A tryptophan on a loop, with glycines, prolines and charged side chains elsewhere in the same site, marked the surface studied here on the DUF72 domain-containing protein from Oceanithermus. A helical minibinder of 65 residues was varied against this target, one replacement at a time. All structures and effects on binding came from computation, and none was measured in an experiment.

Target sequence: MLYLGTSGWPSEGDWAGLSPRQRRRRYFERFNSIELTQTYRRVPDWDVVGRWRAYAPRGFVYSWVAPRYLTYRPGGAERRGLRRFLRRHKRLGRARGGVRFAVPTGTDPAAFGEWLALLAELELPGDYAFEVEEKLGELLEPYGWTAVNRPGAWQYTLDRPPLPNLPGYAYFSSLAAALRHQREVTAERG

Starting binder: MTLEETIAAHPEDFERRSRHVLELAGARIEYHRARHGAEATRKFVALQRRRFGIFLRNFVDDMNE

The predicted pose of the binder on its target:
Amino acid sequence: MLYLGTSGWPSEGDWAGLSPRQRRRRYFERFNSIELTQTYRRVPDWDVVGRWRAYAPRGFVYSWVAPRYLTYRPGGAERRGLRRFLRRHKRLGRARGGVRFAVPTGTDPAAFGEWLALLAELELPGDYAFEVEEKLGELLEPYGWTAVNRPGAWQYTLDRPPLPNLPGYAYFSSLAAALRHQREVTAERG
Amino acid sequence: MTLEETIAAHPEDFERRSRHVLELAGARIEYHRARHGAEATRKFVALQRRRFGIFLRNFVDDMNE
């Protein structure tokens, strides 16, 4: 299964005049997933997540971008924050997609390894993808997680053409690019 | 409710979610086997089984909330 859509809600061109409800309706007709970027700044309220779950049609999933502060200081004091964030993502239930974590350039490999072990110990559901330096990517392999834009067993691509036969997630900042690559993936799969 | 009762109450949700989880688990196992060989992959298969257990527990929690 490949989930494909935009990173953030479309807001330009003939989408600019739409109400939130009209935008959601049009989006759900065209895509099976979205990457919500507002989660990067703040963990969503429990009731907000409940509404997102309720809006989602059958087969639709939301991927989230983790708040920056959860990965900025790896190796410790963030256990409560990670658990809170991932429990909120878990509330999406049938509409739960992936989670993208941004890992700062220059992050120490030992600290990152400890942080990954912490994440694994939470035993919470999720397909986790990491924006991470190439040399840190090997640390993901024992957990079966993936690097953003460097596909392995599965993919999480951002502003890159997805591999059409590899399962995972593909998001585009541009609506036009999302529509183009959706058509190309559909053609390749038959 | 038990796992069996929860599945019986939500069969389409279970089918869709479990299919995704199993598809990813299969992809991970095959990728690991190709890179590290069958013997090294036995531990990794145990990890994927544990993750499926996590999925099942969370499915029950999700449907019963």

Each variant was built from the best binder so far, called the working design, and compared with it. In a replacement such as L24→Y, the residue always belongs to the binder.

## Variant 1: L24→Y

The first replacement put a larger, aromatic tyrosine in place of L24 on helix 2. The starting binder had no reliable placement on the target, so the leucine's partners were unknown. The variant was inferior by the score and was dropped. Its placement was also uncertain, leaving no contacts to explain the decline.

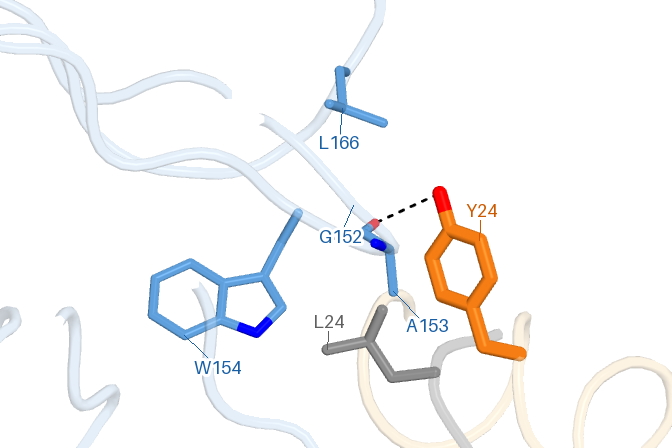
L24→Y near target G152, A153, W154 and L166, with the old binder laid onto the new pose, the old side chain gray, the new one orange and target residues blue. The close-ups each come from a single predicted structure, whose polar contacts are dashed; some don't hold up in repeat predictions, and the text doesn't count them.

## Variant 2: L24→I

The same leucine, still without known partners, became isoleucine. The score hardly moved, and L24 stayed. This binder could not be placed reliably either, although little change is plausible between two nonpolar side chains of equal size.

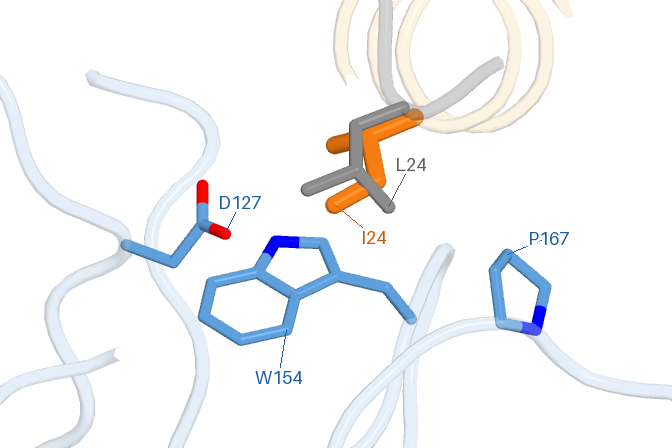
L24→I beside target D127, W154 and P167.

## Variant 3: E12→Y

Tyrosine replaced the acidic E12 of helix 2, whose contacts could not be assigned. The modelled interaction was about as strong as before, so the glutamate remained. With the docking still unresolved, the result said little about what this position preferred.

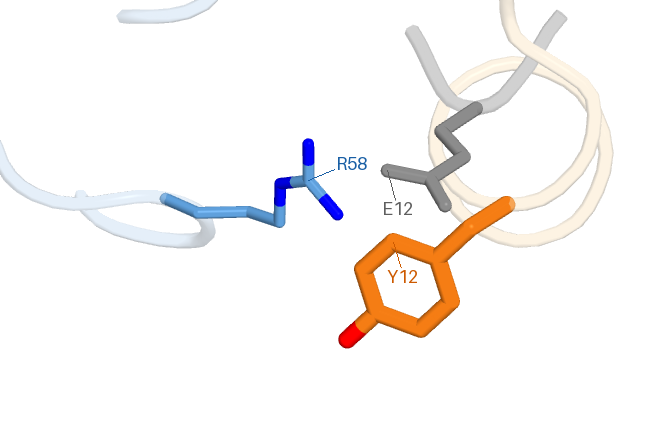
E12→Y with target R58.

## Variant 4: D13→E

Next door, D13 was lengthened by one methylene group while keeping its negative charge. It too had no established partner. The variant came out level with the working design and was set aside. The extra reach brought no well-defined binding arrangement.

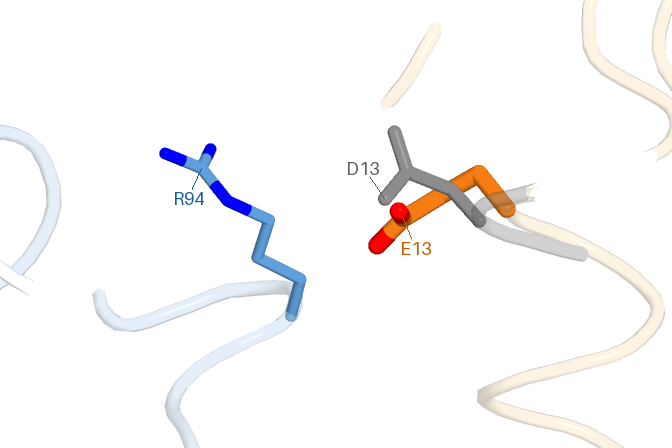
D13→E with target R94.

## Variant 5: R28→T

R28 on helix 2, a long, positively charged residue with no assignable contacts, gave way to a small, neutral threonine. The modelled interaction got stronger, and this variant became the working design.

The binder now had a credible position on the target, with T28 lightly brushing target G144, A153 and W154. Since the threonine made so little contact, the gain probably came from removing the arginine, which may have been too bulky or too costly to bury against this patch.

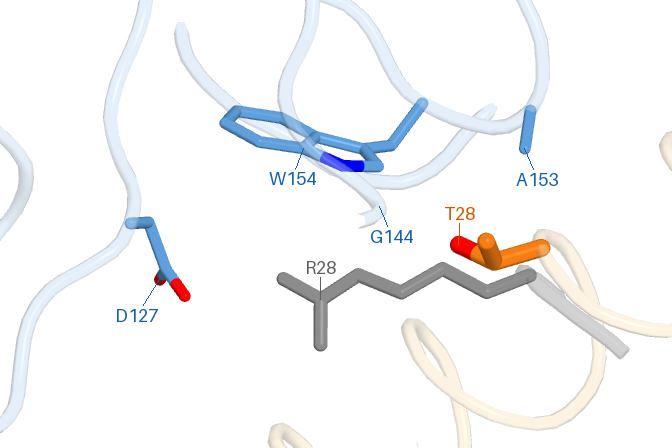
R28→T among target D127, G144, A153 and W154.

## Variant 6: D13→E alongside T28

The aspartate-to-glutamate replacement was repeated in the new working design, where D13 formed a salt bridge with target R58. Again the score was essentially unchanged, and D13 was retained.

E13 lost the bridge and only grazed target R94. Binder R16 and D62 also stopped packing against target G59 and G93, respectively, while binder R17 moved away from the like-charged target R96. Relief of that repulsion may have offset the losses.

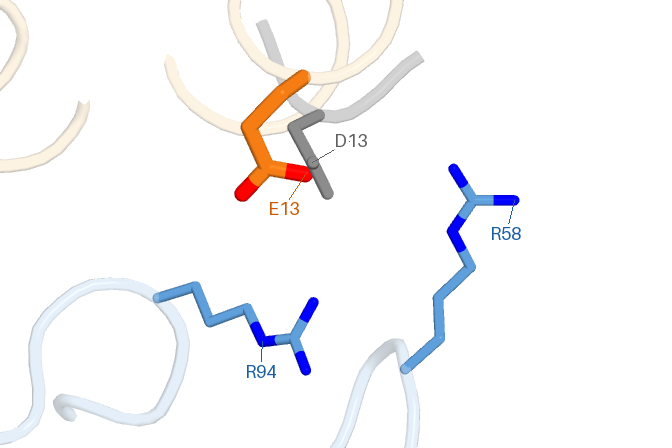
D13→E with target R58 and R94.

## Variant 7: L24→Q

In the working design, L24 rested against target D127, W154 and P167. Replacing it with glutamine, similar in size but polar, weakened the modelled interaction, so the leucine stayed.

The variant could no longer be docked with confidence. Tryptophan and proline rings offer nonpolar surfaces, and an amide placed against them would probably shed water without gaining enough hydrogen bonds in return.

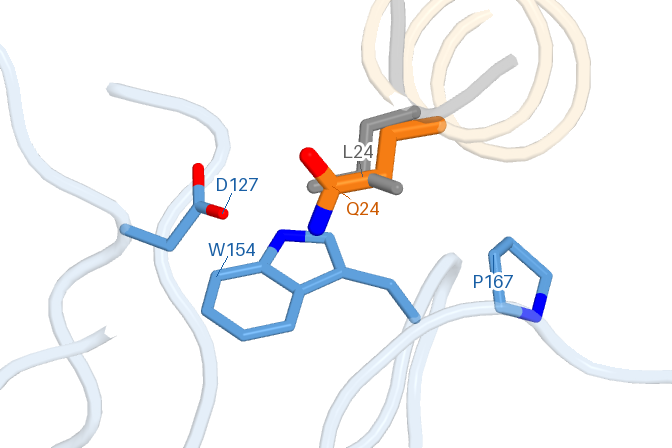
L24→Q beside target D127, W154 and P167.

## Variant 8: L24→R

Arginine was the next substitute for L24, bringing a positive charge to a position that touched the acidic target D127 as well as W154 and P167. By the score this variant was inferior, and it was discarded.

No dependable pose emerged, and hence no evidence of a salt bridge. Taken together, the replacements at position 24 suggested a preference for a medium-sized aliphatic side chain, even with an acid nearby.

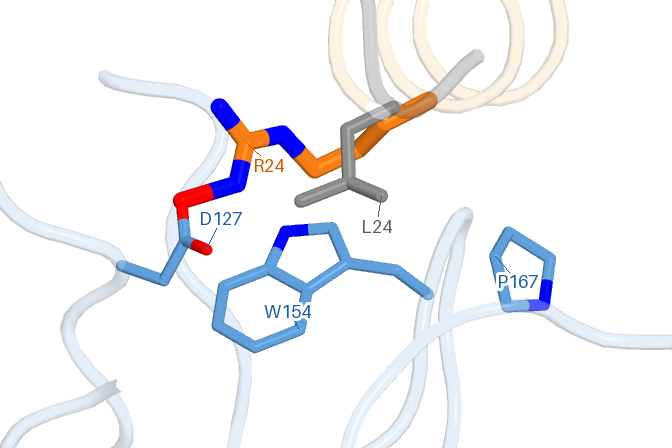
L24→R beside target D127, W154 and P167.

## Variant 9: N58→A

On helix 3, N58 hydrogen-bonded to target K90 and lay against both K90 and P125. It was trimmed to alanine. The modelled interaction became far stronger, and A58 joined T28 in the working design.

The alanine kept only the P125 contact, but new contacts appeared elsewhere. Binder I54 packed against target L124, binder R16 met target R58, and binder R51 hydrogen-bonded to the backbone of target G126. A smaller side chain may have let the helices settle more closely, and alanine also favors a helix more than asparagine does. Either effect could have outweighed the lost hydrogen bond.

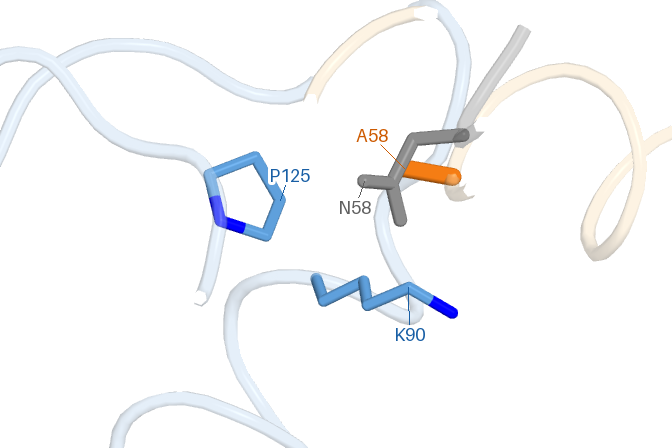
N58→A with target K90 and P125.

## Variant 10: I54→A

One helical turn away, I54 sat against target E123, L124 and P125. This residue was also cut back to alanine. The result was far inferior by the score, and I54 was kept.

A54 made only a faint contact with target E123, and the bond from binder R51 to target G126 disappeared. The isoleucine's branched hydrocarbon probably covered this stretch of loop in a way that a methyl group could not.

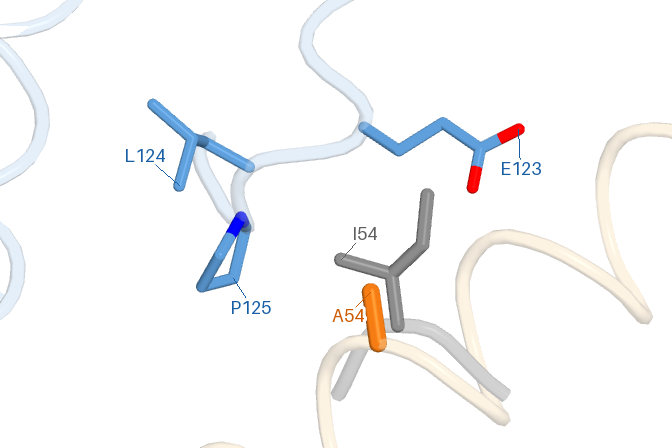
I54→A beside target E123, L124 and P125.

## Variant 11: D61→Y

Tyrosine took the place of D61, a helix 3 residue that formed a salt bridge with target K90. The modelled interaction weakened sharply, and the replacement was rejected.

Y61 scarcely reached the lysine, and binder R51 again lost its bond to target G126. The likeliest cause was the missing charge pair, for which a neutral ring with little packing offered no substitute.

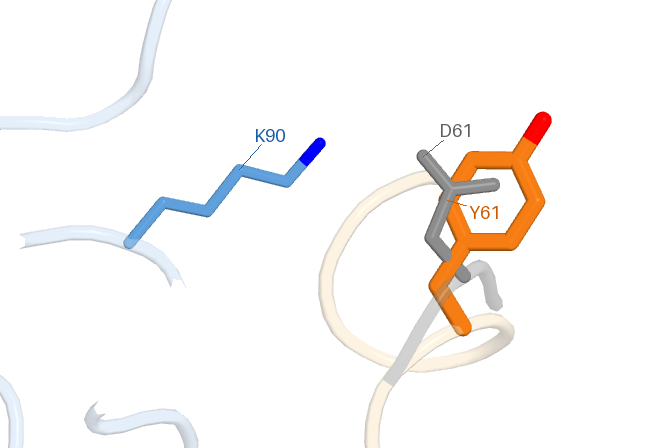
D61→Y with target K90.

## Variant 12: F44→W

F44, earlier in helix 3, leaned on target P142 and G144. Enlarging it to tryptophan gave a variant that was greatly inferior by the score, leaving the working design unchanged.

W44 found no consistent partner on the target. Binder R51 lost its bond to target G126, and the distant binder R16 drew away from target R58. Such scattered changes suggested that the larger ring fitted poorly and shifted the binder as a whole.

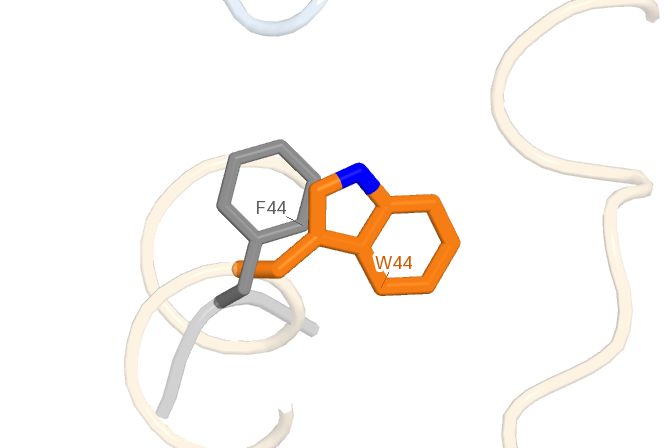
F44→W, with the old binder superimposed on the new pose.

## Variant 13: A27→V

A27 on helix 2, which packed against target A153, was replaced by valine. With those two added carbons, the modelled interaction became much weaker. The alanine was retained.

The variant had no trustworthy pose, so the reason could only be inferred. Two alanines in contact imply closely spaced backbones, and a branched valine may have forced them apart.

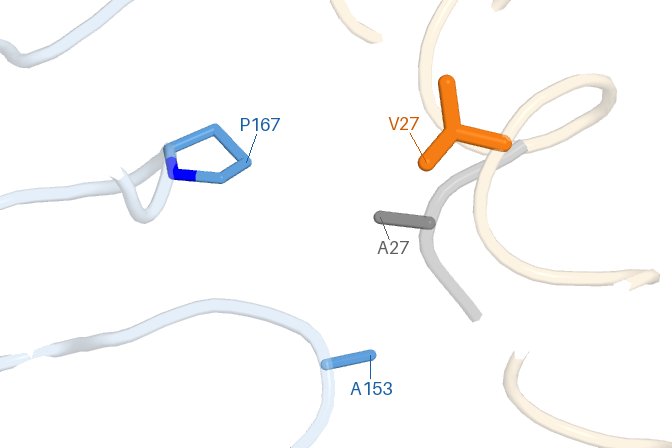
A27→V near target A153 and P167, with the variant laid onto the earlier design's pose.

## Variant 14: H20→Y

Tyrosine was substituted for H20 on helix 2. The histidine had packed against target Y3 and Y169 and hydrogen-bonded to target D127 and Y169. The two designs were roughly tied by the score, so H20 remained.

Y20 still lay against both target tyrosines, added target M1, and hydrogen-bonded to the backbone of target G168 instead. The position seemed to accept either ring, with one set of polar contacts compensating for the other.

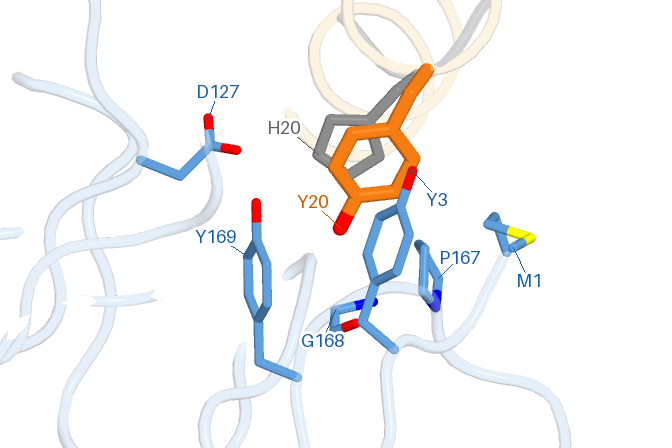
H20→Y among target M1, Y3, D127, P167, G168 and Y169.

## Variant 15: F44→L

F44, still resting on target P142 and G144, was this time changed to the smaller, nonaromatic leucine. The variant proved far superior by the score, and L44 was carried forward with T28 and A58.

The leucine only skimmed target E141, P142, Y143 and G144, while binder H32 gained packing against E141. Three contacts were lost: binder T28 with target A153, binder I54 with target L124, and binder R51 with target G126. That last bond was therefore unlikely to explain the earlier declines by itself.

The contacts alone did not account for so large a gain. The order of leucine over phenylalanine over tryptophan suggested that less bulk here let the binder sit more comfortably against the loop.

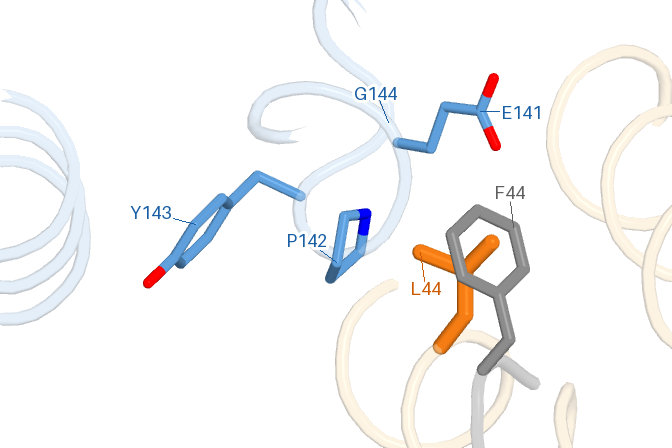
F44→L beside target E141, P142, Y143 and G144.

## Variant 16: H36→N

H36, late in helix 2, hydrogen-bonded to target E141 and was exchanged for asparagine. The modelled interaction held about steady, and the replacement was not adopted.

N36 retained only a slight contact with the glutamate. Binder H32 and R35 also engaged E141 in the working design, which may have made the bond from H36 dispensable.

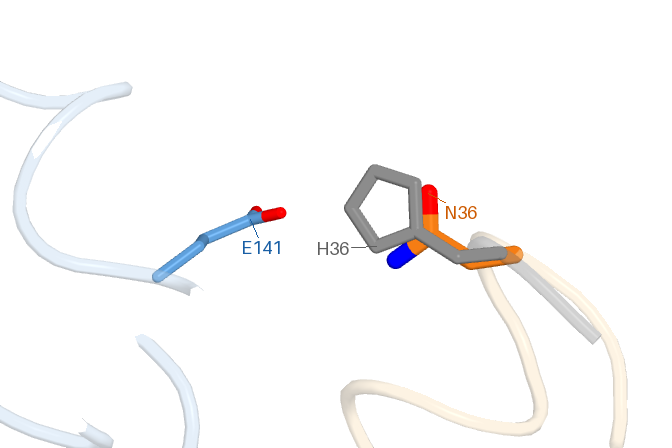
H36→N with target E141.

## The resulting design

The best design overall was variant 15, which combined R28→T, N58→A and F44→L. It was far superior to the starting binder by the score, and its interface was predicted with confidence.

Final binder: MTLEETIAAHPEDFERRSRHVLELAGATIEYHRARHGAEATRKLVALQRRRFGIFLRAFVDDMNE

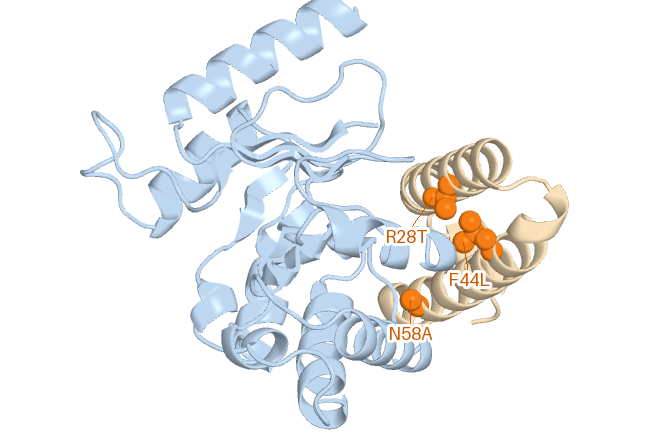
The whole final complex, with the target pale blue, the binder pale orange and the side chains that differ from the start as orange spheres.

On helix 2, the predictions favored a close fit around target A153, W154 and P167: a medium aliphatic residue at binder position 24, alanine at 27, and threonine over arginine at 28. Position 20 accepted histidine or tyrosine against target Y3 and Y169. On helix 3, they favored a substantial nonpolar side chain at 54 against target E123 and P125, alanine at 58, an acid at 61 to pair with target K90, and leucine at 44.

Further modelled salt bridges joined binder E12 to target R58, binder R35 to target E141, binder R50 to target E123, and binder E65 to target R53 and R91, though none was tested in a reliably docked design. Binder positions 13 and 36 tolerated the conservative replacements tried.

What the predictions disfavored in the binder was tyrosine, glutamine or arginine at 24, added bulk at 27, aromatic rings at 44, a truncated side chain at 54, and a neutral ring in place of the acid at 61. Every retained replacement made a side chain smaller, so the favored binder appeared to be one relieved of crowding at 28, 44 and 58, with its nonpolar packing at 24 and 54 and its charge pair at 61 intact.